# Side-chain changes in a minibinder against a DUF5082 protein

How does a small protein grip a helical surface where leucines, a phenylalanine and a glycine lie among polar and charged residues? It has to cover the oily groups while leaving the charges with water or a partner. That is the problem posed to a 72-residue minibinder by this site on a DUF5082 domain-containing protein from Bacillaceae.

Target sequence: MDYAKIIAGLSSTISHQATEVNEKIRLLESAKQQVTSERTLSMNDMSLVTNPELGEGWKGKRSTSFDEQRESAKEELKRILQDEYEDYLSDIDSAILKLESQQLLLNGLSFVATEASSLVHKGEEAAEDLHRKISHIRGRL

Starting binder: STYEERERAFHAKFRRALRRLKEVAAQHDPEKLRDPEVRAVIAEIERLLDDPDSDVEEILELMFRAFDLILQ

Structure prediction before any mutation:
Amino acid sequence: MDYAKIIAGLSSTISHQATEVNEKIRLLESAKQQVTSERTLSMNDMSLVTNPELGEGWKGKRSTSFDEQRESAKEELKRILQDEYEDYLSDIDSAILKLESQQLLLNGLSFVATEASSLVHKGEEAAEDLHRKISHIRGRL
Amino acid sequence: STYEERERAFHAKFRRALRRLKEVAAQHDPEKLRDPEVRAVIAEIERLLDDPDSDVEEILELMFRAFDLILQ
């Protein structure tokens, strides 16, 4: 078996997976930006939904208990909405971290492939280190 | 040498990744950082990162283990 060809194939697989991981990270970062913008707009819209009925002081008697119940409901909805956005952003952050860890691990495997290639070029193809490095890469791909 | 420069670059990347992992865990699942097995793996990674004779493959495997323990 040609060890140089084996290592080139492993390096190609590593590079392909790294490209896929990079694209997924870019997509999730874009989604995070969009969610963050949407949260800001939604919180602004909720703040702007001030009932015009509350604009005059002496209208307060008409609005005493009803306005208190409406404001309590608005604060609860705001809290629910904030929690929903934070859960979603947390999920995106976790997904990005998992992909970044995969990217780091793929970069590490690429380093091991370079070491294996060096052994082949030195004519050390029977070395136990070469076989161990190849098995390590295969075991983690 | 080029090899030593690349090895130093990987040590820096491993340190950065470990810091980020601890930050995310502390924010979202702090009990993971209290797990004795997690603490032991992190401590061993940090010890190897300070050892100039350390093997990149050994650090890499421990990083795999740390990610598995914390992100699962």

All structures and binding changes here are a computational model's predictions, not observations. The binder meets the target with helices 1 and 4. Each candidate makes one change to the reference, the best design so far, and replaces it only by ranking higher.

## Leucine 60 to phenylalanine

What does an aromatic ring do at this helix 4 position?

Result: The candidate ranks lower. Binder Leu60 rests against target Leu105 and Gly108, whereas the phenylalanine version cannot be placed reliably. Glycine lets a neighbouring helix come close, so the ring may lack room.

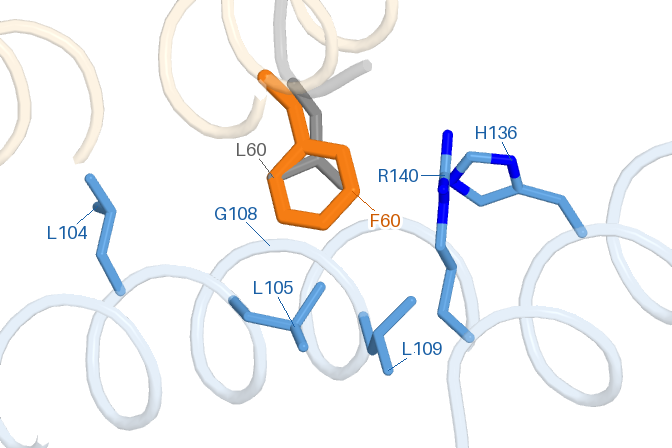
Leucine 60 (gray) to phenylalanine (orange), with target residues in blue, including Leu105 and Gly108. Each close-up shows one of several predicted models, with close polar atoms joined by dashes; some don't hold up in repeat predictions, and the text doesn't count them.

## Leucine 60 to histidine

How does a smaller, polar ring fare in the same place?

Result: Predicted affinity decreases. No dependable arrangement replaces the leucine's fit against target Leu105 and Gly108. Both rings fall short, suggesting a preference for an aliphatic side chain, and Leu60 stays.

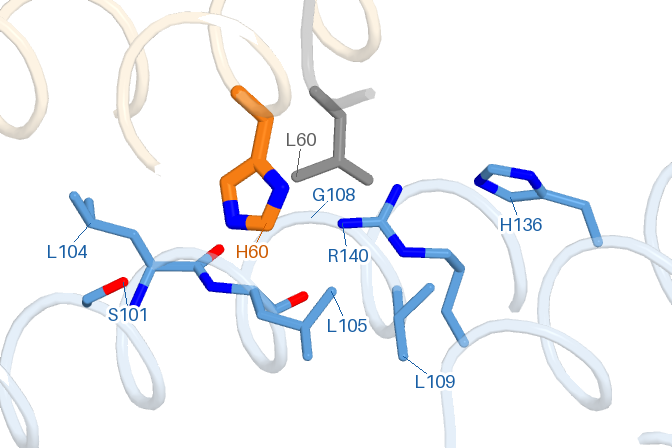
Leucine 60 to histidine, near target Leu104, Leu105 and Gly108.

## Glutamate 57 to histidine

What follows when this helix 4 acid becomes a mostly neutral ring?

Result: This is a far poorer predicted binder. Binder Glu57 forms a salt bridge with target Lys133, hydrogen-bonds to His136 and touches Val112, though it lies near the like-charged Glu115. With histidine the binding geometry is uncertain, plausibly because the charge pair is gone.

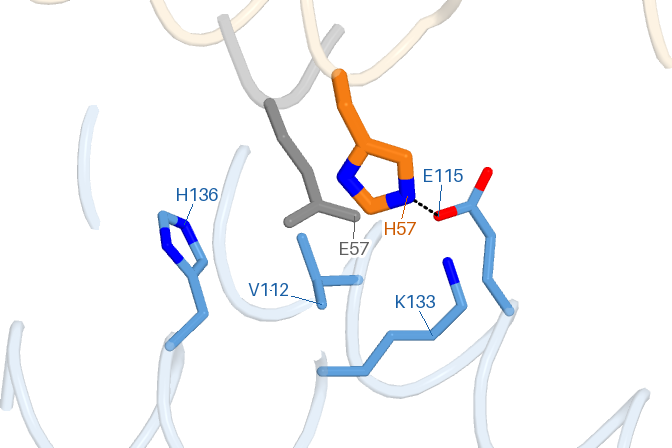
Glutamate 57 to histidine, among target Val112, Glu115, Lys133 and His136.

## Arginine 6 to glutamine

Does the charge at this helix 1 position matter?

Result: The ranking is about the same. Binder Arg6 lies against target Phe111 and Thr114, while glutamine reaches only Phe111. The charge and the Thr114 contact seem to add little in this reference, which keeps Arg6.

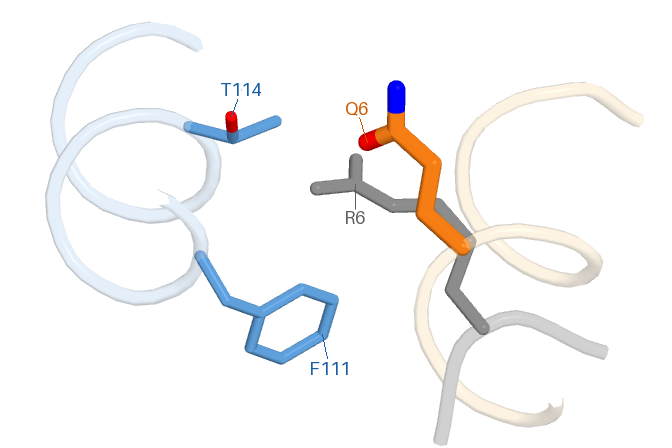
Arginine 6 to glutamine, beside target Phe111 and Thr114.

## Phenylalanine 67 to leucine

How does a smaller hydrophobic residue perform here on helix 4?

Result: The modelled interface deteriorates. Binder Phe67 covers target Ser101 and Leu104, and with leucine the model settles on no trustworthy complex. Leucine may lack the reach or the flat face of the ring.

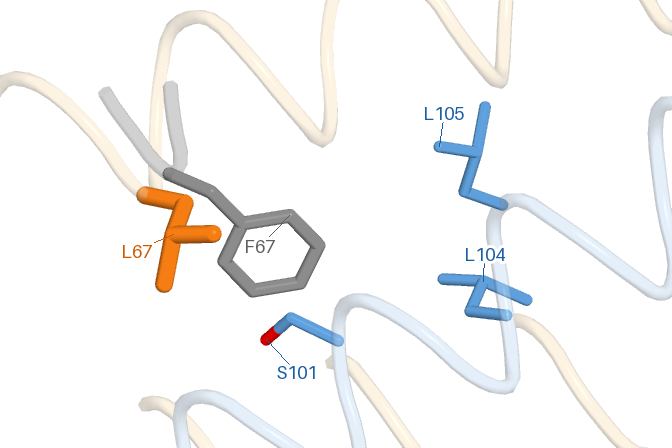
Phenylalanine 67 to leucine, with target Ser101, Leu104 and Leu105.

## Glutamate 57 to asparagine

What happens with a short, neutral amide in place of the acid?

Result: The candidate is a poorer predicted binder. Its position on the target is unresolved, and asparagine cannot reproduce the salt bridge to target Lys133. Both replacements point to a need for glutamate's charge or length, and Glu57 remains.

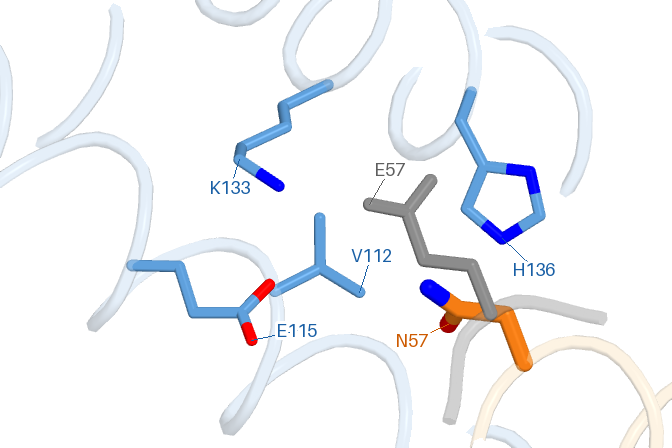
Glutamate 57 to asparagine, near target Lys133 and His136.

## Phenylalanine 67 to tyrosine

What is the effect of adding a hydroxyl to this ring?

Result: Predicted affinity increases, and Tyr67 enters the reference. The ring keeps target Ser101 and exchanges Leu104 for Leu97, while binder Glu57 loses its hydrogen bond to target His136. Tyrosine may suit this partly polar spot by combining aromatic packing with a tip that tolerates water.

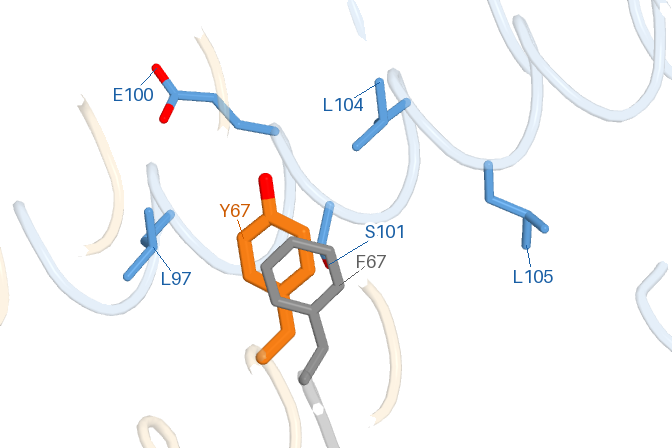
Phenylalanine 67 to tyrosine, alongside target Leu97, Ser101 and Leu104.

## Arginine 20 to tryptophan

How does a large aromatic compare with a positive charge here on helix 1?

Result: The candidate ranks far lower. Binder Arg20 forms a salt bridge with target Glu100, despite the like charge of target Lys32 nearby. Tryptophan yields no convincing placement, perhaps through the lost pairing, the added bulk or both.

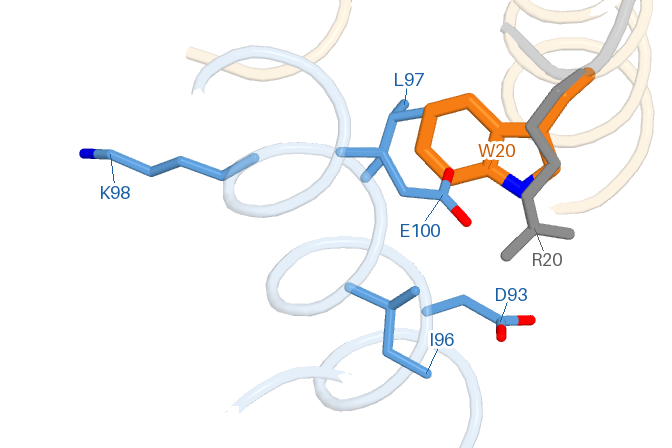
Arginine 20 to tryptophan, overlaid on the earlier design's pose, with target Ile96, Leu97 and Glu100.

## Phenylalanine 10 to methionine

What comes of exchanging a rigid ring on helix 1 for a flexible chain?

Result: The modelled interface improves greatly, and Met10 is carried forward. Both side chains contact target Asn107, Gly108 and Phe111, so the partners alone do not explain the gain. Elsewhere, binder Arg6 gains a salt bridge to target Glu115, while binder Glu57 recovers its hydrogen bond to target His136 and is no longer close to Glu115. Methionine may let the helices settle together more comfortably.

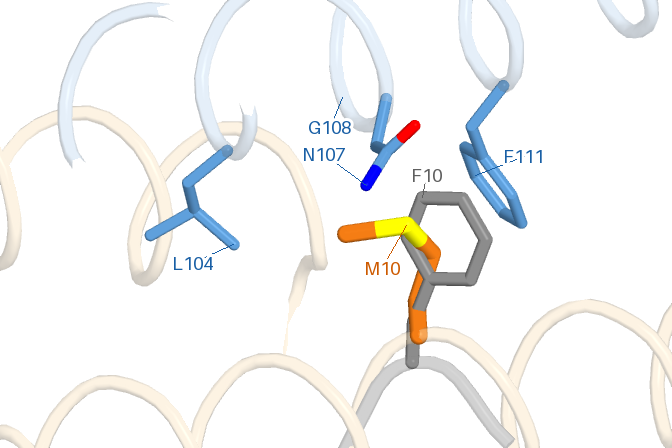
Phenylalanine 10 to methionine, facing target Asn107, Gly108 and Phe111.

## Histidine 28 to arginine

Does a longer, charged residue late in helix 1 make a difference?

Result: Predicted affinity is essentially unchanged. Binder His28 touches target Ser90 and hydrogen-bonds to Asp93, whereas arginine bonds to target Ser94. One polar contact apparently substitutes for another, and His28 stays.

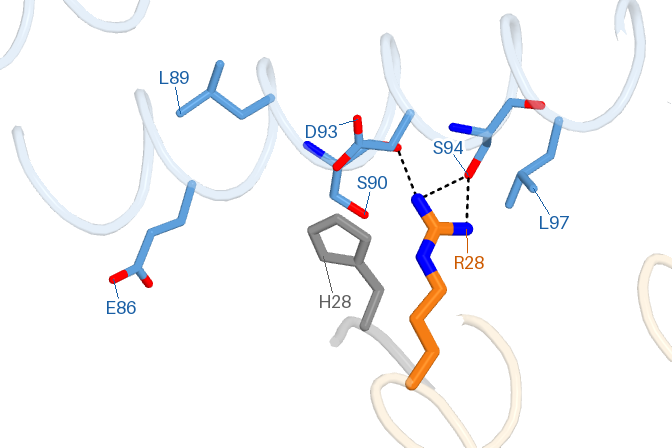
Histidine 28 to arginine, near target Ser90, Asp93 and Ser94.

## Leucine 71 to histidine

How does a polar ring behave at the end of helix 4?

Result: Predicted affinity decreases sharply. Histidine keeps the leucine's contacts with target Leu97 and Lys98 and adds Ser94, but is probably a poorer match for their hydrocarbon portions. Farther away, target Glu115 loses its salt bridge to binder Arg6 and again lies near binder Glu57. Touching more residues need not mean a better fit.

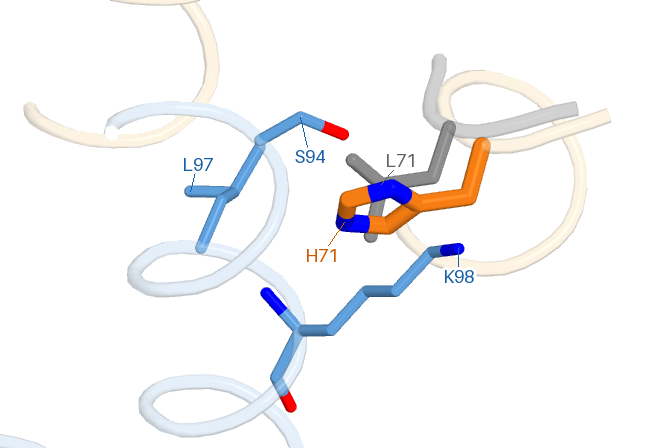
Leucine 71 to histidine, beside target Ser94, Leu97 and Lys98.

## Phenylalanine 64 to leucine

What does a branched chain do in place of this helix 4 ring?

Result: This is a better predicted binder, so Leu64 joins the reference. Where phenylalanine touches only target Leu105, leucine also meets Arg140. Binder Leu60 picks up target Leu105 again, and binder Leu71 reaches target Ser94, suggesting that less bulk lets the helix sit closer.

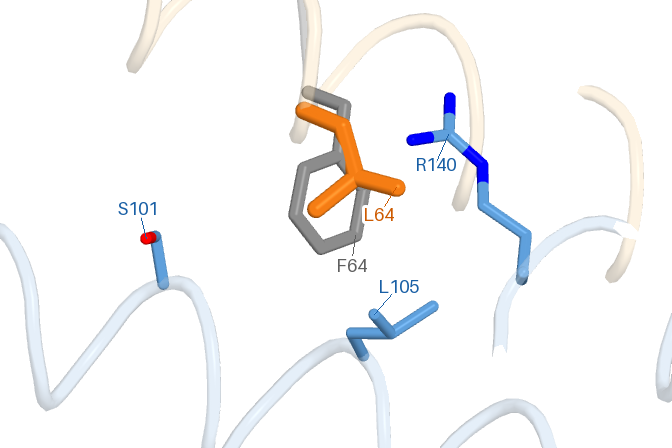
Phenylalanine 64 to leucine, with target Ser101, Leu105 and Arg140.

## Lysine 13 to arginine

Does the type of positive group matter at this helix 1 position?

Result: The candidate ranks about level with the reference. Either side chain leans on target Asn107, with no new interaction to separate them. Lys13 is retained.

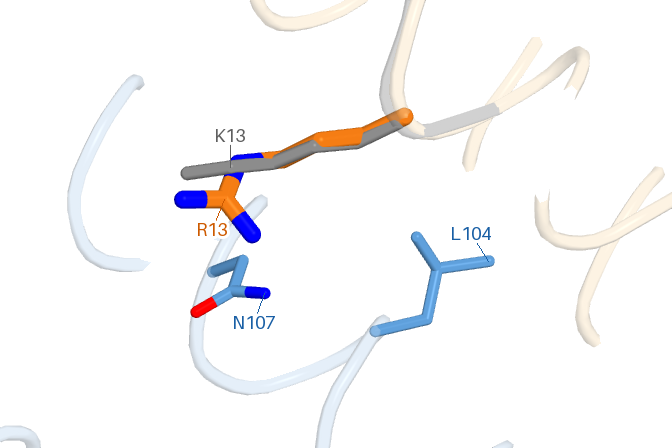
Lysine 13 to arginine, next to target Leu104 and Asn107.

## Tyrosine 67 to lysine

How does a flexible, charged chain compare with the ring?

Result: The modelled interface deteriorates. Lysine keeps target Ser101 but gives up Leu97, and packing is also lost between binder His28 and target Asp93, and between binder Leu71 and target Ser94. Together with the leucine candidate, this suggests that position 67 favors an aromatic ring.

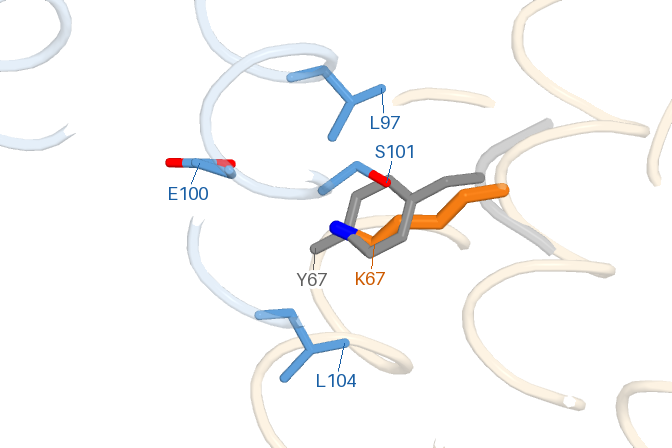
Tyrosine 67 to lysine, near target Leu97, Glu100 and Ser101.

## Tyrosine 3 to tryptophan

What does a larger ring do at the start of helix 1?

Result: Predicted affinity holds roughly steady. Binder Tyr3 contacts target Phe111 and Glu115, while tryptophan meets Thr114, Glu115 and Ser118. Target Glu115 also loses its salt bridge to binder Arg6 and lies near binder Glu57, which may offset the new packing. Tyr3 stays.

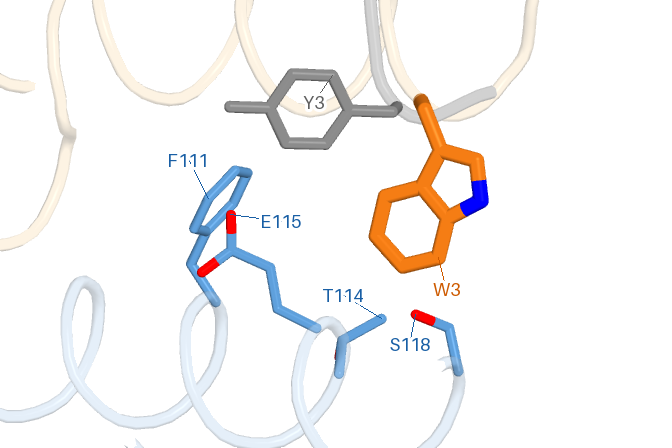
Tyrosine 3 to tryptophan, among target Phe111, Thr114, Glu115 and Ser118.

## Tyrosine 3 to arginine

What about a positive charge at the same position?

Result: The ranking hardly moves. Arginine forms a salt bridge with target Glu115 but loses the tyrosine's contact with Phe111. The trade appears even, and the reference stands.

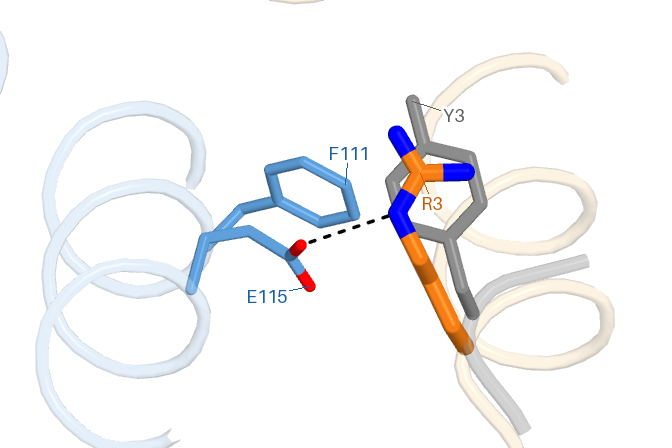
Tyrosine 3 to arginine, beside target Phe111 and Glu115.

## The overall best design

The best design combines phenylalanine 10 to methionine, phenylalanine 64 to leucine and phenylalanine 67 to tyrosine. It is a far better predicted binder than the starting design, and its interface is modelled with confidence.

Final binder: STYEERERAMHAKFRRALRRLKEVAAQHDPEKLRDPEVRAVIAEIERLLDDPDSDVEEILELMLRAYDLILQ

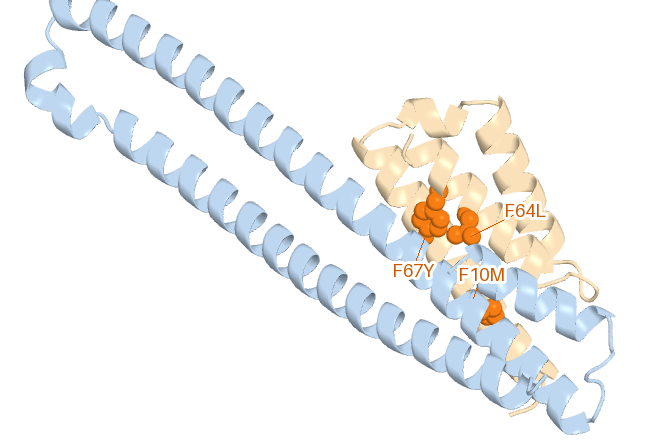
The whole final complex, with the target pale blue, the binder pale orange and the side chains that differ from the start as orange spheres.

## What this target wants from a binder

The predictions favor nonaromatic hydrophobic residues over the target's central stretch from Leu104 to Phe111: methionine at binder position 10 and leucine at 60 and 64. Phenylalanine ranks lower at all three. Toward target Leu97, they favor an aromatic ring at binder position 67, tyrosine above phenylalanine, and leucine over histidine at 71.

Around this core, the model prefers to keep complementary charges, with binder Arg20 against target Glu100 and binder Glu57 against target Lys133. Binder Glu61 also pairs with target Arg140, though no candidate tests it. Binder positions 3, 6, 13 and 28 tolerate the changes tried.

For predicted affinity, the things to avoid in the binder are rings opposite target Gly108, loss of the charges at 20 and 57, loss of the ring at 67, and a polar ring at 71.